# Minibinder mutations against an F5/8 type C domain-containing protein

The target is an F5/8 type C domain-containing protein from Mucilaginibacter sp. E4BP6.

Target sequence: MDFANDDDFGSSWVSNSTITKDAWYEIDFKKEENFNAIVIAEENPNIKSYRLEVYQNGVWKRLFEGENRSKIKIHRFDRVKGTKARITIISADHQPSISEFEVYNEQR

Starting binder: ESFEEIVEREAKNFIKEYEDKGLEKDYENGKITSISFSIDGEDPWEVFLRKLAKGLGISYEELEELAKSSKAKRKLKRLFYRVFIRKLAQ

In silico complex, binder last:
Amino acid sequence: MDFANDDDFGSSWVSNSTITKDAWYEIDFKKEENFNAIVIAEENPNIKSYRLEVYQNGVWKRLFEGENRSKIKIHRFDRVKGTKARITIISADHQPSISEFEVYNEQR
Amino acid sequence: ESFEEIVEREAKNFIKEYEDKGLEKDYENGKITSISFSIDGEDPWEVFLRKLAKGLGISYEELEELAKSSKAKRKLKRLFYRVFIRKLAQ
Repeated sequence: MDFANDDDFGSSWVSNSTITKDAWYEIDFKKEENFNAIVIAEENPNIKSYRLEVYQNGVWKRLFEGENRSKIKIHRFDRVKGTKARITIISADHQPSISEFEVYNEQR
Repeated sequence: ESFEEIVEREAKNFIKEYEDKGLEKDYENGKITSISFSIDGEDPWEVFLRKLAKGLGISYEELEELAKSSKAKRKLKRLFYRVFIRKLAQ
């Protein structure tokens, strides 16, 4: 069930197994979607650095790259359009376990 | 006052209370571009739920029971996250 159905097509999943480098998790919207926010939540704050990207016209465009060691990471950016979104984990202390990966199109 | 309005109010109070203690803000060009949570030794979600229960006038256990279904829990989390996402737009 998706509580923000009008402007939100987020999904949630939990990774129980991933490597600390070159691991990624993606949402395939199956169509072109507009969005301006991403929420990442972990069971434990294991991720050190990561990259957020949107898939546009056959390429991945960077939305964010850097360190953020918090358990809950909330990003807002100028609205983008794409068919997929992903997080790529660059470094982590331990195996990450992402409990939420949600994408929002907030109307402001 | 609806349930959604109470959750929004309590989420705004939570942000205000924790700005100096575990809420990290990243600035770019004079704008906040992200908010992250780090409360030492605590699960920020559990901290919020205990405060929300107090704001609703029920016990934490009663709130946990009401949010037992994954549908209800997801709705509650999304209301909570929306307050932060809107905060970042200011």

All structures and outcomes here are computed predictions, not measurements.

1. Binder Arg74 goes to Met and Ile85 to Ala. Arg74 grazes target Ser12, while Ile85 rests against target Ala37, Arg76, Tyr104 and Glu106. Predicted affinity falls sharply, and the starting binder remains the working design. The mutant has no reliable placement. Alanine may leave a gap at the interface, though either mutation could be responsible.

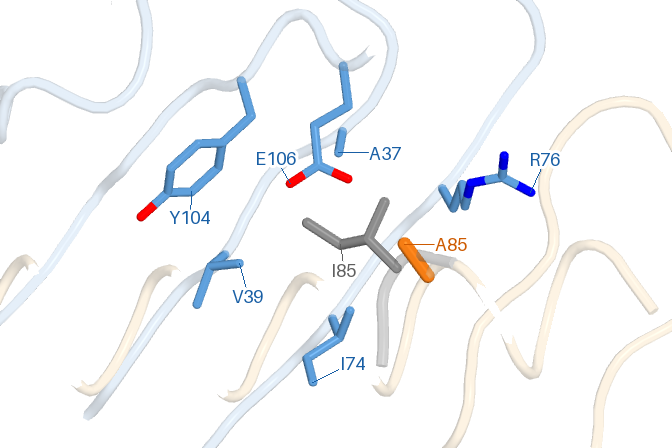
Ile85 to Ala, with the old side chain gray, the new one orange and target residues, including Ala37, Arg76 and Tyr104, blue. Only one of the repeated predictions is pictured each time, with dashes for its possible hydrogen bonds; some don't hold up in repeat predictions, and the text doesn't count them.

2. Binder Arg78 goes to Phe and Arg86 to Glu. Arg78 forms salt bridges with target Asp2 and Asp8, and Arg86 with target Glu106. The calculation disfavors the pair, which is dropped. The binder shifts, with Phe78 against target Phe3 and Tyr104 and Glu86 near target Glu106. Lost salt bridges and repulsion between acids plausibly outweigh the aromatic packing.

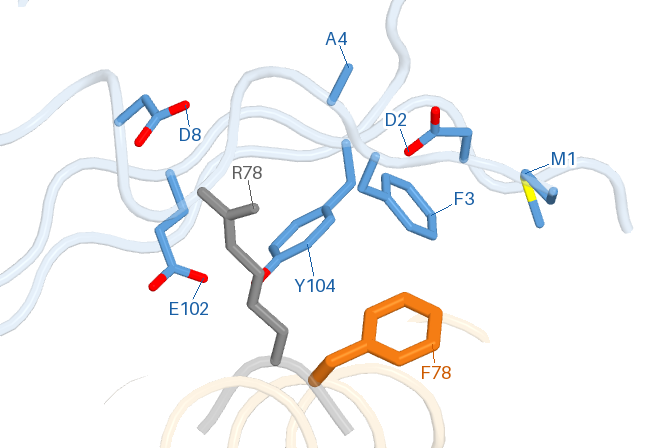
Arg78 to Phe, with target Asp2, Phe3, Asp8 and Tyr104.

3. Binder Lys77 goes to Asn and Ile85 to Tyr. Lys77 pairs with target Glu100, and Ile85 covers the patch around target Ala37. The predicted loss is large, and neither is kept. No dependable complex emerges. Asparagine cannot make the salt bridge, and tyrosine may crowd the patch.

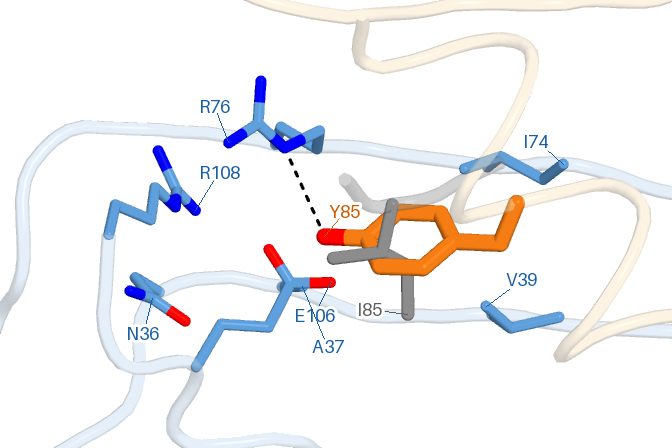
Ile85 to Tyr, with target Ala37, Arg76 and Glu106.

4. Binder Lys31 goes to Arg and Phe84 to Leu. Lys31, in a loop, has no lasting target contact; helical Phe84 leans on target Ile74. Predicted affinity rises, and this becomes the working design. Arg31 stays free and Leu84 still meets Ile74 as the binder shifts. A smaller hydrophobic group might let the helix settle differently, but the mutations' contributions cannot be separated.

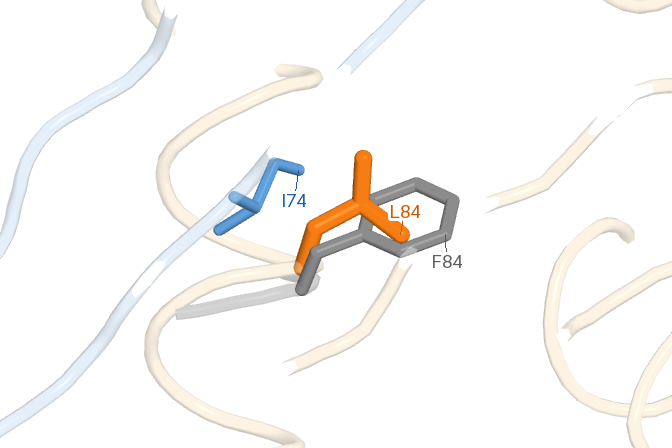
Phe84 to Leu, with target Ile74.

5. Binder Arg74 goes to His and Arg78 to Tyr. Arg74 now has no consistent partner, and Arg78 only brushes target Tyr104. The mutant is strongly disfavored by the calculation and set aside. Its placement is uncertain. Such sparse contacts do not explain this, although removing positive charge near an acidic surface may matter.

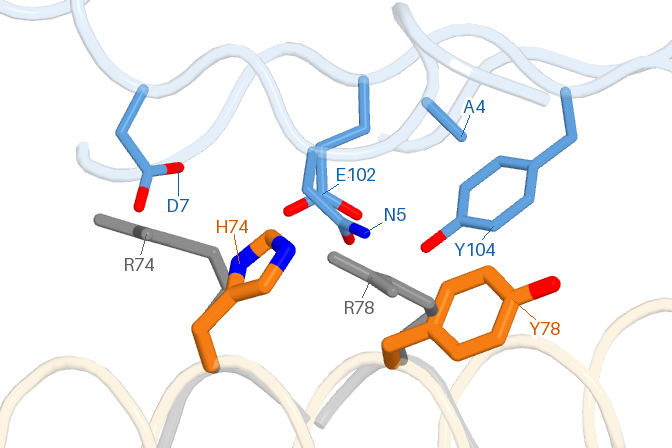
Arg74 to His and Arg78 to Tyr, overlaid on the earlier design's pose, with target Asp7, Glu102 and Tyr104.

6. Binder Arg74, without a regular target contact, goes to Lys. Predicted affinity is essentially unchanged, so arginine stays. Lys74 just reaches target Glu102. Exchanging positive side chains at the interface's edge probably disturbs little.

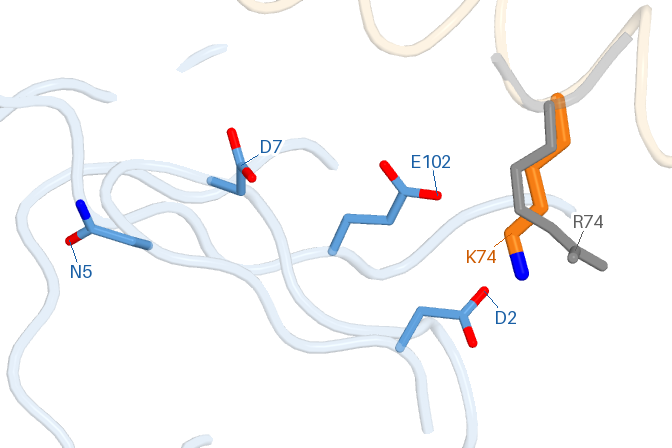
Arg74 to Lys, with target Asp2, Asp7 and Glu102.

7. Binder Ile35 goes to Glu. This strand residue shares a backbone hydrogen bond with target Ile74. The mutation is computed to be highly unfavorable and is discarded. No convincing binding mode remains, perhaps because pairing the strands would bury a charge beside hydrophobic Ile74.

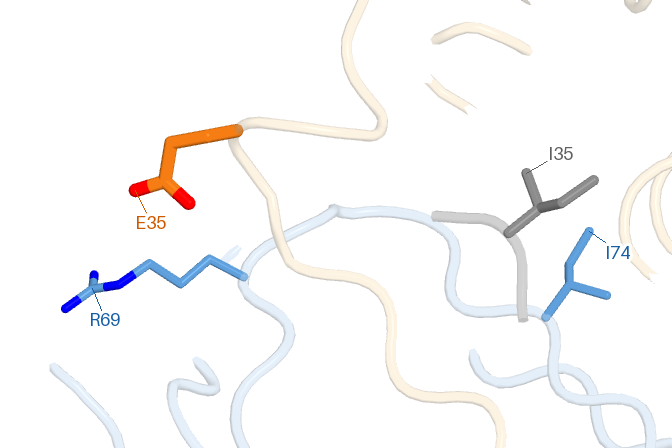
Ile35 to Glu, overlaid on the earlier design's pose, with target Arg69 and Ile74.

8. Binder Arg78 goes to Tyr and Arg86 to Lys. Arg78 skims target Tyr104; Arg86 forms a salt bridge with target Glu106 and lies against target Arg108. Predicted affinity falls steeply, and both arginines stay. The binder cannot be placed reliably. Tyr78 also appears in mutant 5, making it a suspect, but neither mutant isolates it.

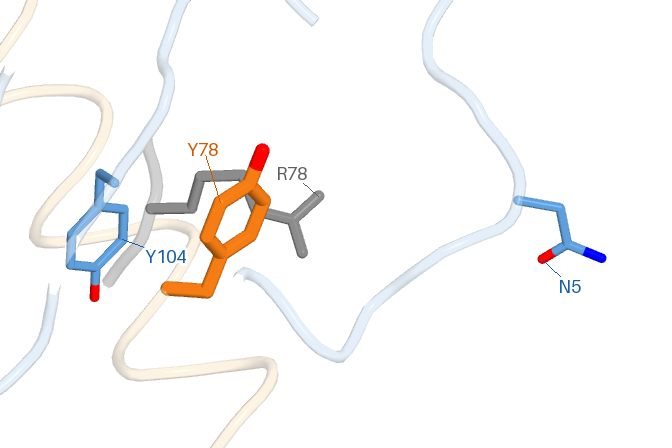
Arg78 to Tyr, with target Asn5 and Tyr104.

9. Binder Tyr81 goes to Lys and Leu84 back to Phe. Tyr81 lies on target Val39 and Glu100, and Leu84 on target Ile74. A large predicted loss leaves the working design unchanged. The complex is poorly defined. Lysine may cover Val39 less well than a ring, and the reversal may undo some of mutant 4's gain.

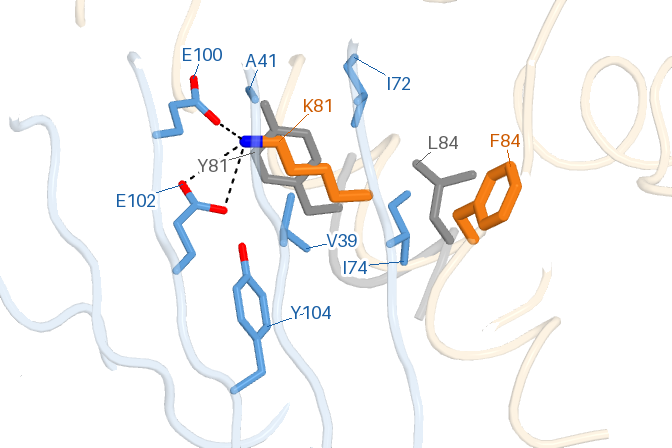
Tyr81 to Lys and Leu84 to Phe, with target Val39, Ile74 and Glu100.

10. Binder Phe37 goes to Leu and Ile85 to Val. Phe37 lightly contacts target Ser70, Lys71 and Ile72; Ile85 sits among target Ala37, Arg76, Tyr104 and Glu106. The pair is computed to be unfavorable and is not kept. Leu37 gains packing and a backbone hydrogen bond with Ile72, but Val85 no longer packs against Arg76 or Glu106. Valine may be too short for this site.

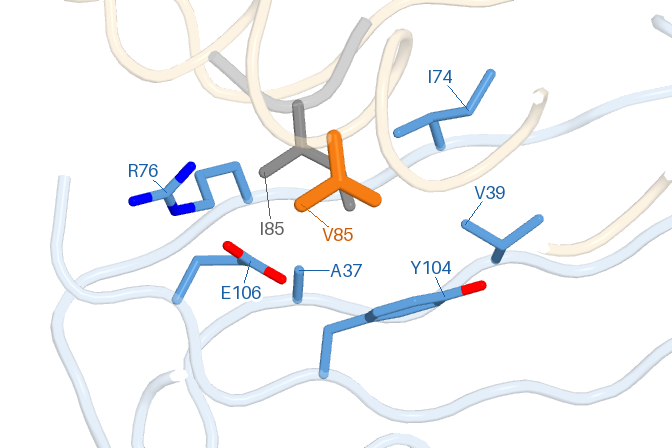
Ile85 to Val, with target Ala37, Arg76, Tyr104 and Glu106.

11. Binder Ser34 goes to Lys and Tyr81 to Val. Ser34 touches target His75, and Tyr81 spans target Val39 and Glu100. The calculation strongly disfavors this mutant, which is dropped. No trustworthy arrangement is found. As in mutant 9, losing the ring may be costly, though lysine could also disturb the strand.

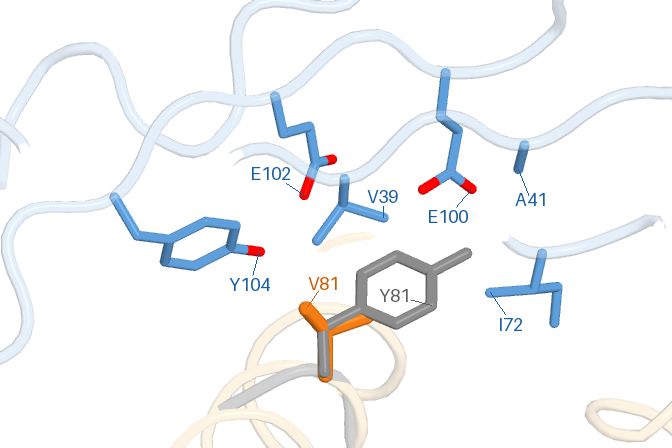
Tyr81 to Val, overlaid on the earlier design's pose, with target Val39, Glu100 and Glu102.

12. Binder Phe37 goes to Thr and Ile85 to Phe. The former grazes target Ser70 through Ile72, and the latter fills the site by target Ala37. Predicted affinity falls greatly, so the working design stands. The binder's position is unresolved. A ring at 85 may be too bulky, consistent with mutant 3, but Thr37 could contribute.

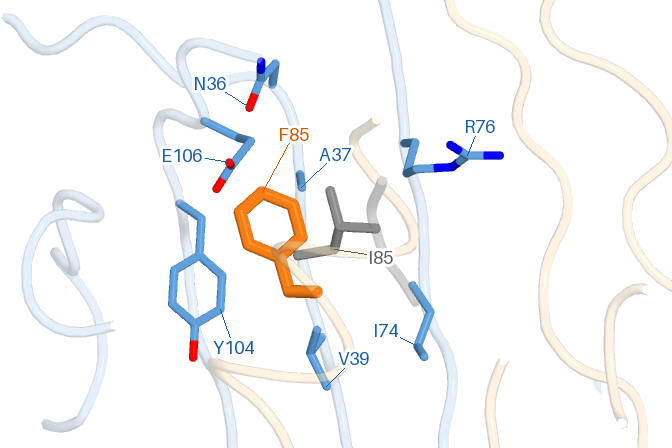
Ile85 to Phe, with target Ala37, Arg76 and Tyr104.

13. Binder Glu4 goes to Arg and Leu88 to Ala. Glu4 has no stable target contact, while Leu88 rests on target Ile74 and Arg76. The result is a predicted gain, and both enter the working design. Ala88 still touches Arg76, and Arg4 approaches like-charged target Arg108. Binder Ile35 and Phe37 gain backbone hydrogen bonds to target Asn68 and Ile72, respectively. Better seating of the strand may explain the pair's effect.

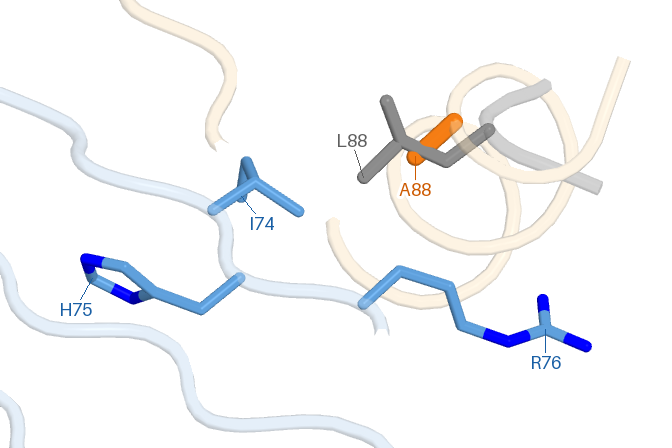
Leu88 to Ala, with target Ile74, His75 and Arg76.

14. Binder Asn29, a loop residue with no persistent target contact, goes to Trp. Predicted affinity falls, and asparagine is retained. Trp29 lies against target Arg62, but binder Arg78 and Ala88 lose their packing with target Tyr104 and Arg76. The new contact may draw the helix out of position.

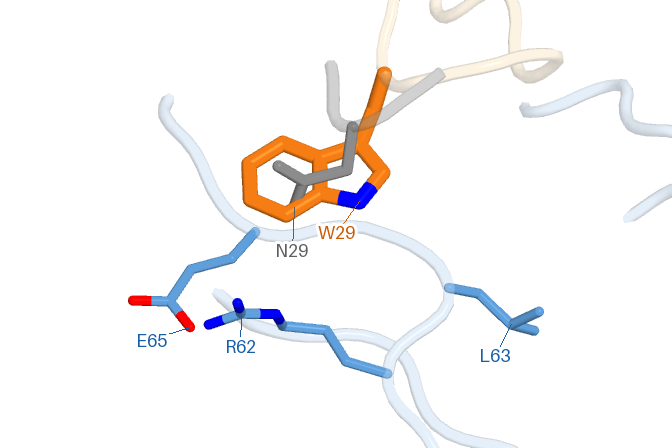
Asn29 to Trp, with target Arg62, Leu63 and Glu65.

15. Binder Phe37 goes to Tyr and Ala88 to Phe. Phe37 bonds through its backbone to target Ile72, and Ala88 meets target Arg76. The predicted loss is large, and both are discarded. Tyr37 only brushes target Ser70, Phe88 finds no regular partner, and binder Lys77 loses its salt bridge with target Glu100. The added bulk may unseat both strand and helix.

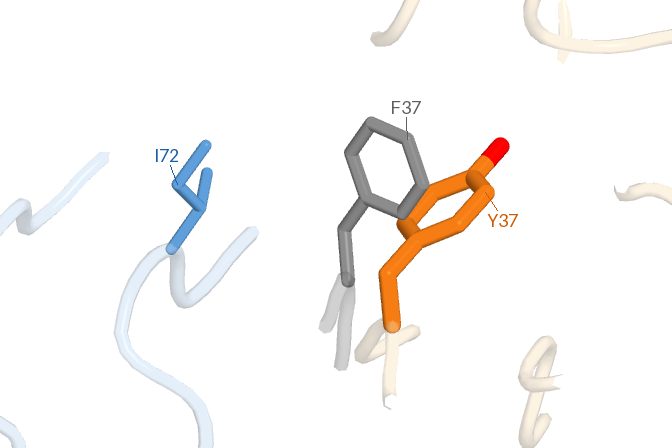
Phe37 to Tyr, with target Ile72.

16. Binder Ile32 goes to Pro and Ser34 to His. Ile32 contacts target Phe64 and Phe77; Ser34 touches Phe64 and hydrogen-bonds to target Asn68. Predicted affinity holds about level, and the working design stays. Pro32 merely grazes target Arg76, while His34 lies against target Phe64 and His75. This packing and a new hydrogen bond from binder Tyr81 to target Glu100 may offset lost strand hydrogen bonds.

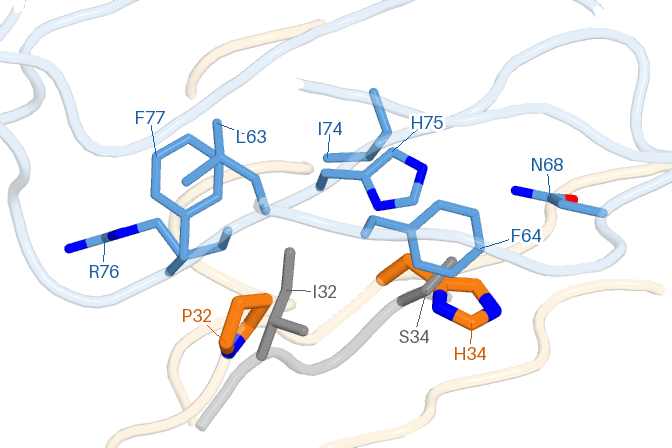
Ile32 to Pro and Ser34 to His, with target Phe64, Asn68, His75 and Phe77.

17. Binder Trp45, in the second helix and without a sustained target contact, goes to Phe. The calculation favors the mutation, and it is carried forward. Phe45 lightly touches target Ile72, and binder Ser38 gains a hydrogen bond to the backbone of target Lys71. The smaller ring may let the neighboring loop approach more closely.

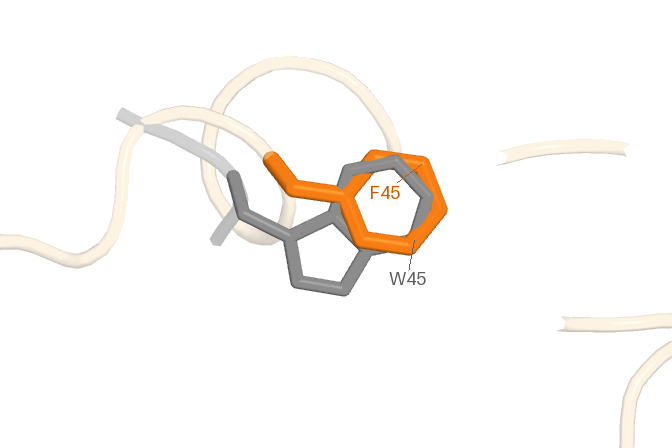
Close-up of binder Trp45 to Phe.

The best design overall is mutant 17, combining Glu4 to Arg, Lys31 to Arg, Trp45 to Phe, Phe84 to Leu and Leu88 to Ala. Its predicted affinity is far above the starting binder's, and its interface is modelled with confidence.

Final binder: ESFREIVEREAKNFIKEYEDKGLEKDYENGRITSISFSIDGEDPFEVFLRKLAKGLGISYEELEELAKSSKAKRKLKRLFYRVLIRKAAQ

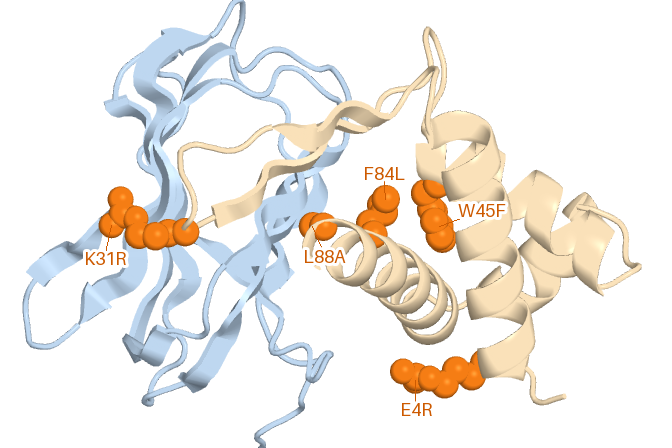
The whole final complex, with the target pale blue, the binder pale orange and side chains that differ from the start as orange spheres.

The predictions favor a binder that holds this target with a strand and a helix. Binder Thr33, Ile35 and Phe37 pair backbones with target Arg76, Ile74 and Ile72, while binder Ile32 covers target Phe64 and Phe77. Position 35 appears to need a hydrophobic side chain, and phenylalanine is preferred to tryptophan at 45.

On the binder's helix, the favored set is aromatic Tyr81 over target Val39, aliphatic Leu84 on target Ile74, medium-sized Ile85 by target Ala37 and small Ala88 against target Arg76. Positive residues flank them: Lys77 pairs with target Glu100, Arg82 and Arg86 pair with target Glu106, and Arg78 rests on target Tyr104.

The calculations argue against glutamate at binder position 35 and tryptophan at 29. More tentatively, since the evidence comes from paired mutations, they also discourage shrinking or enlarging Ile85, removing the ring at 81, replacing Phe37, adding bulk at 88 and stripping positive charge from the helix.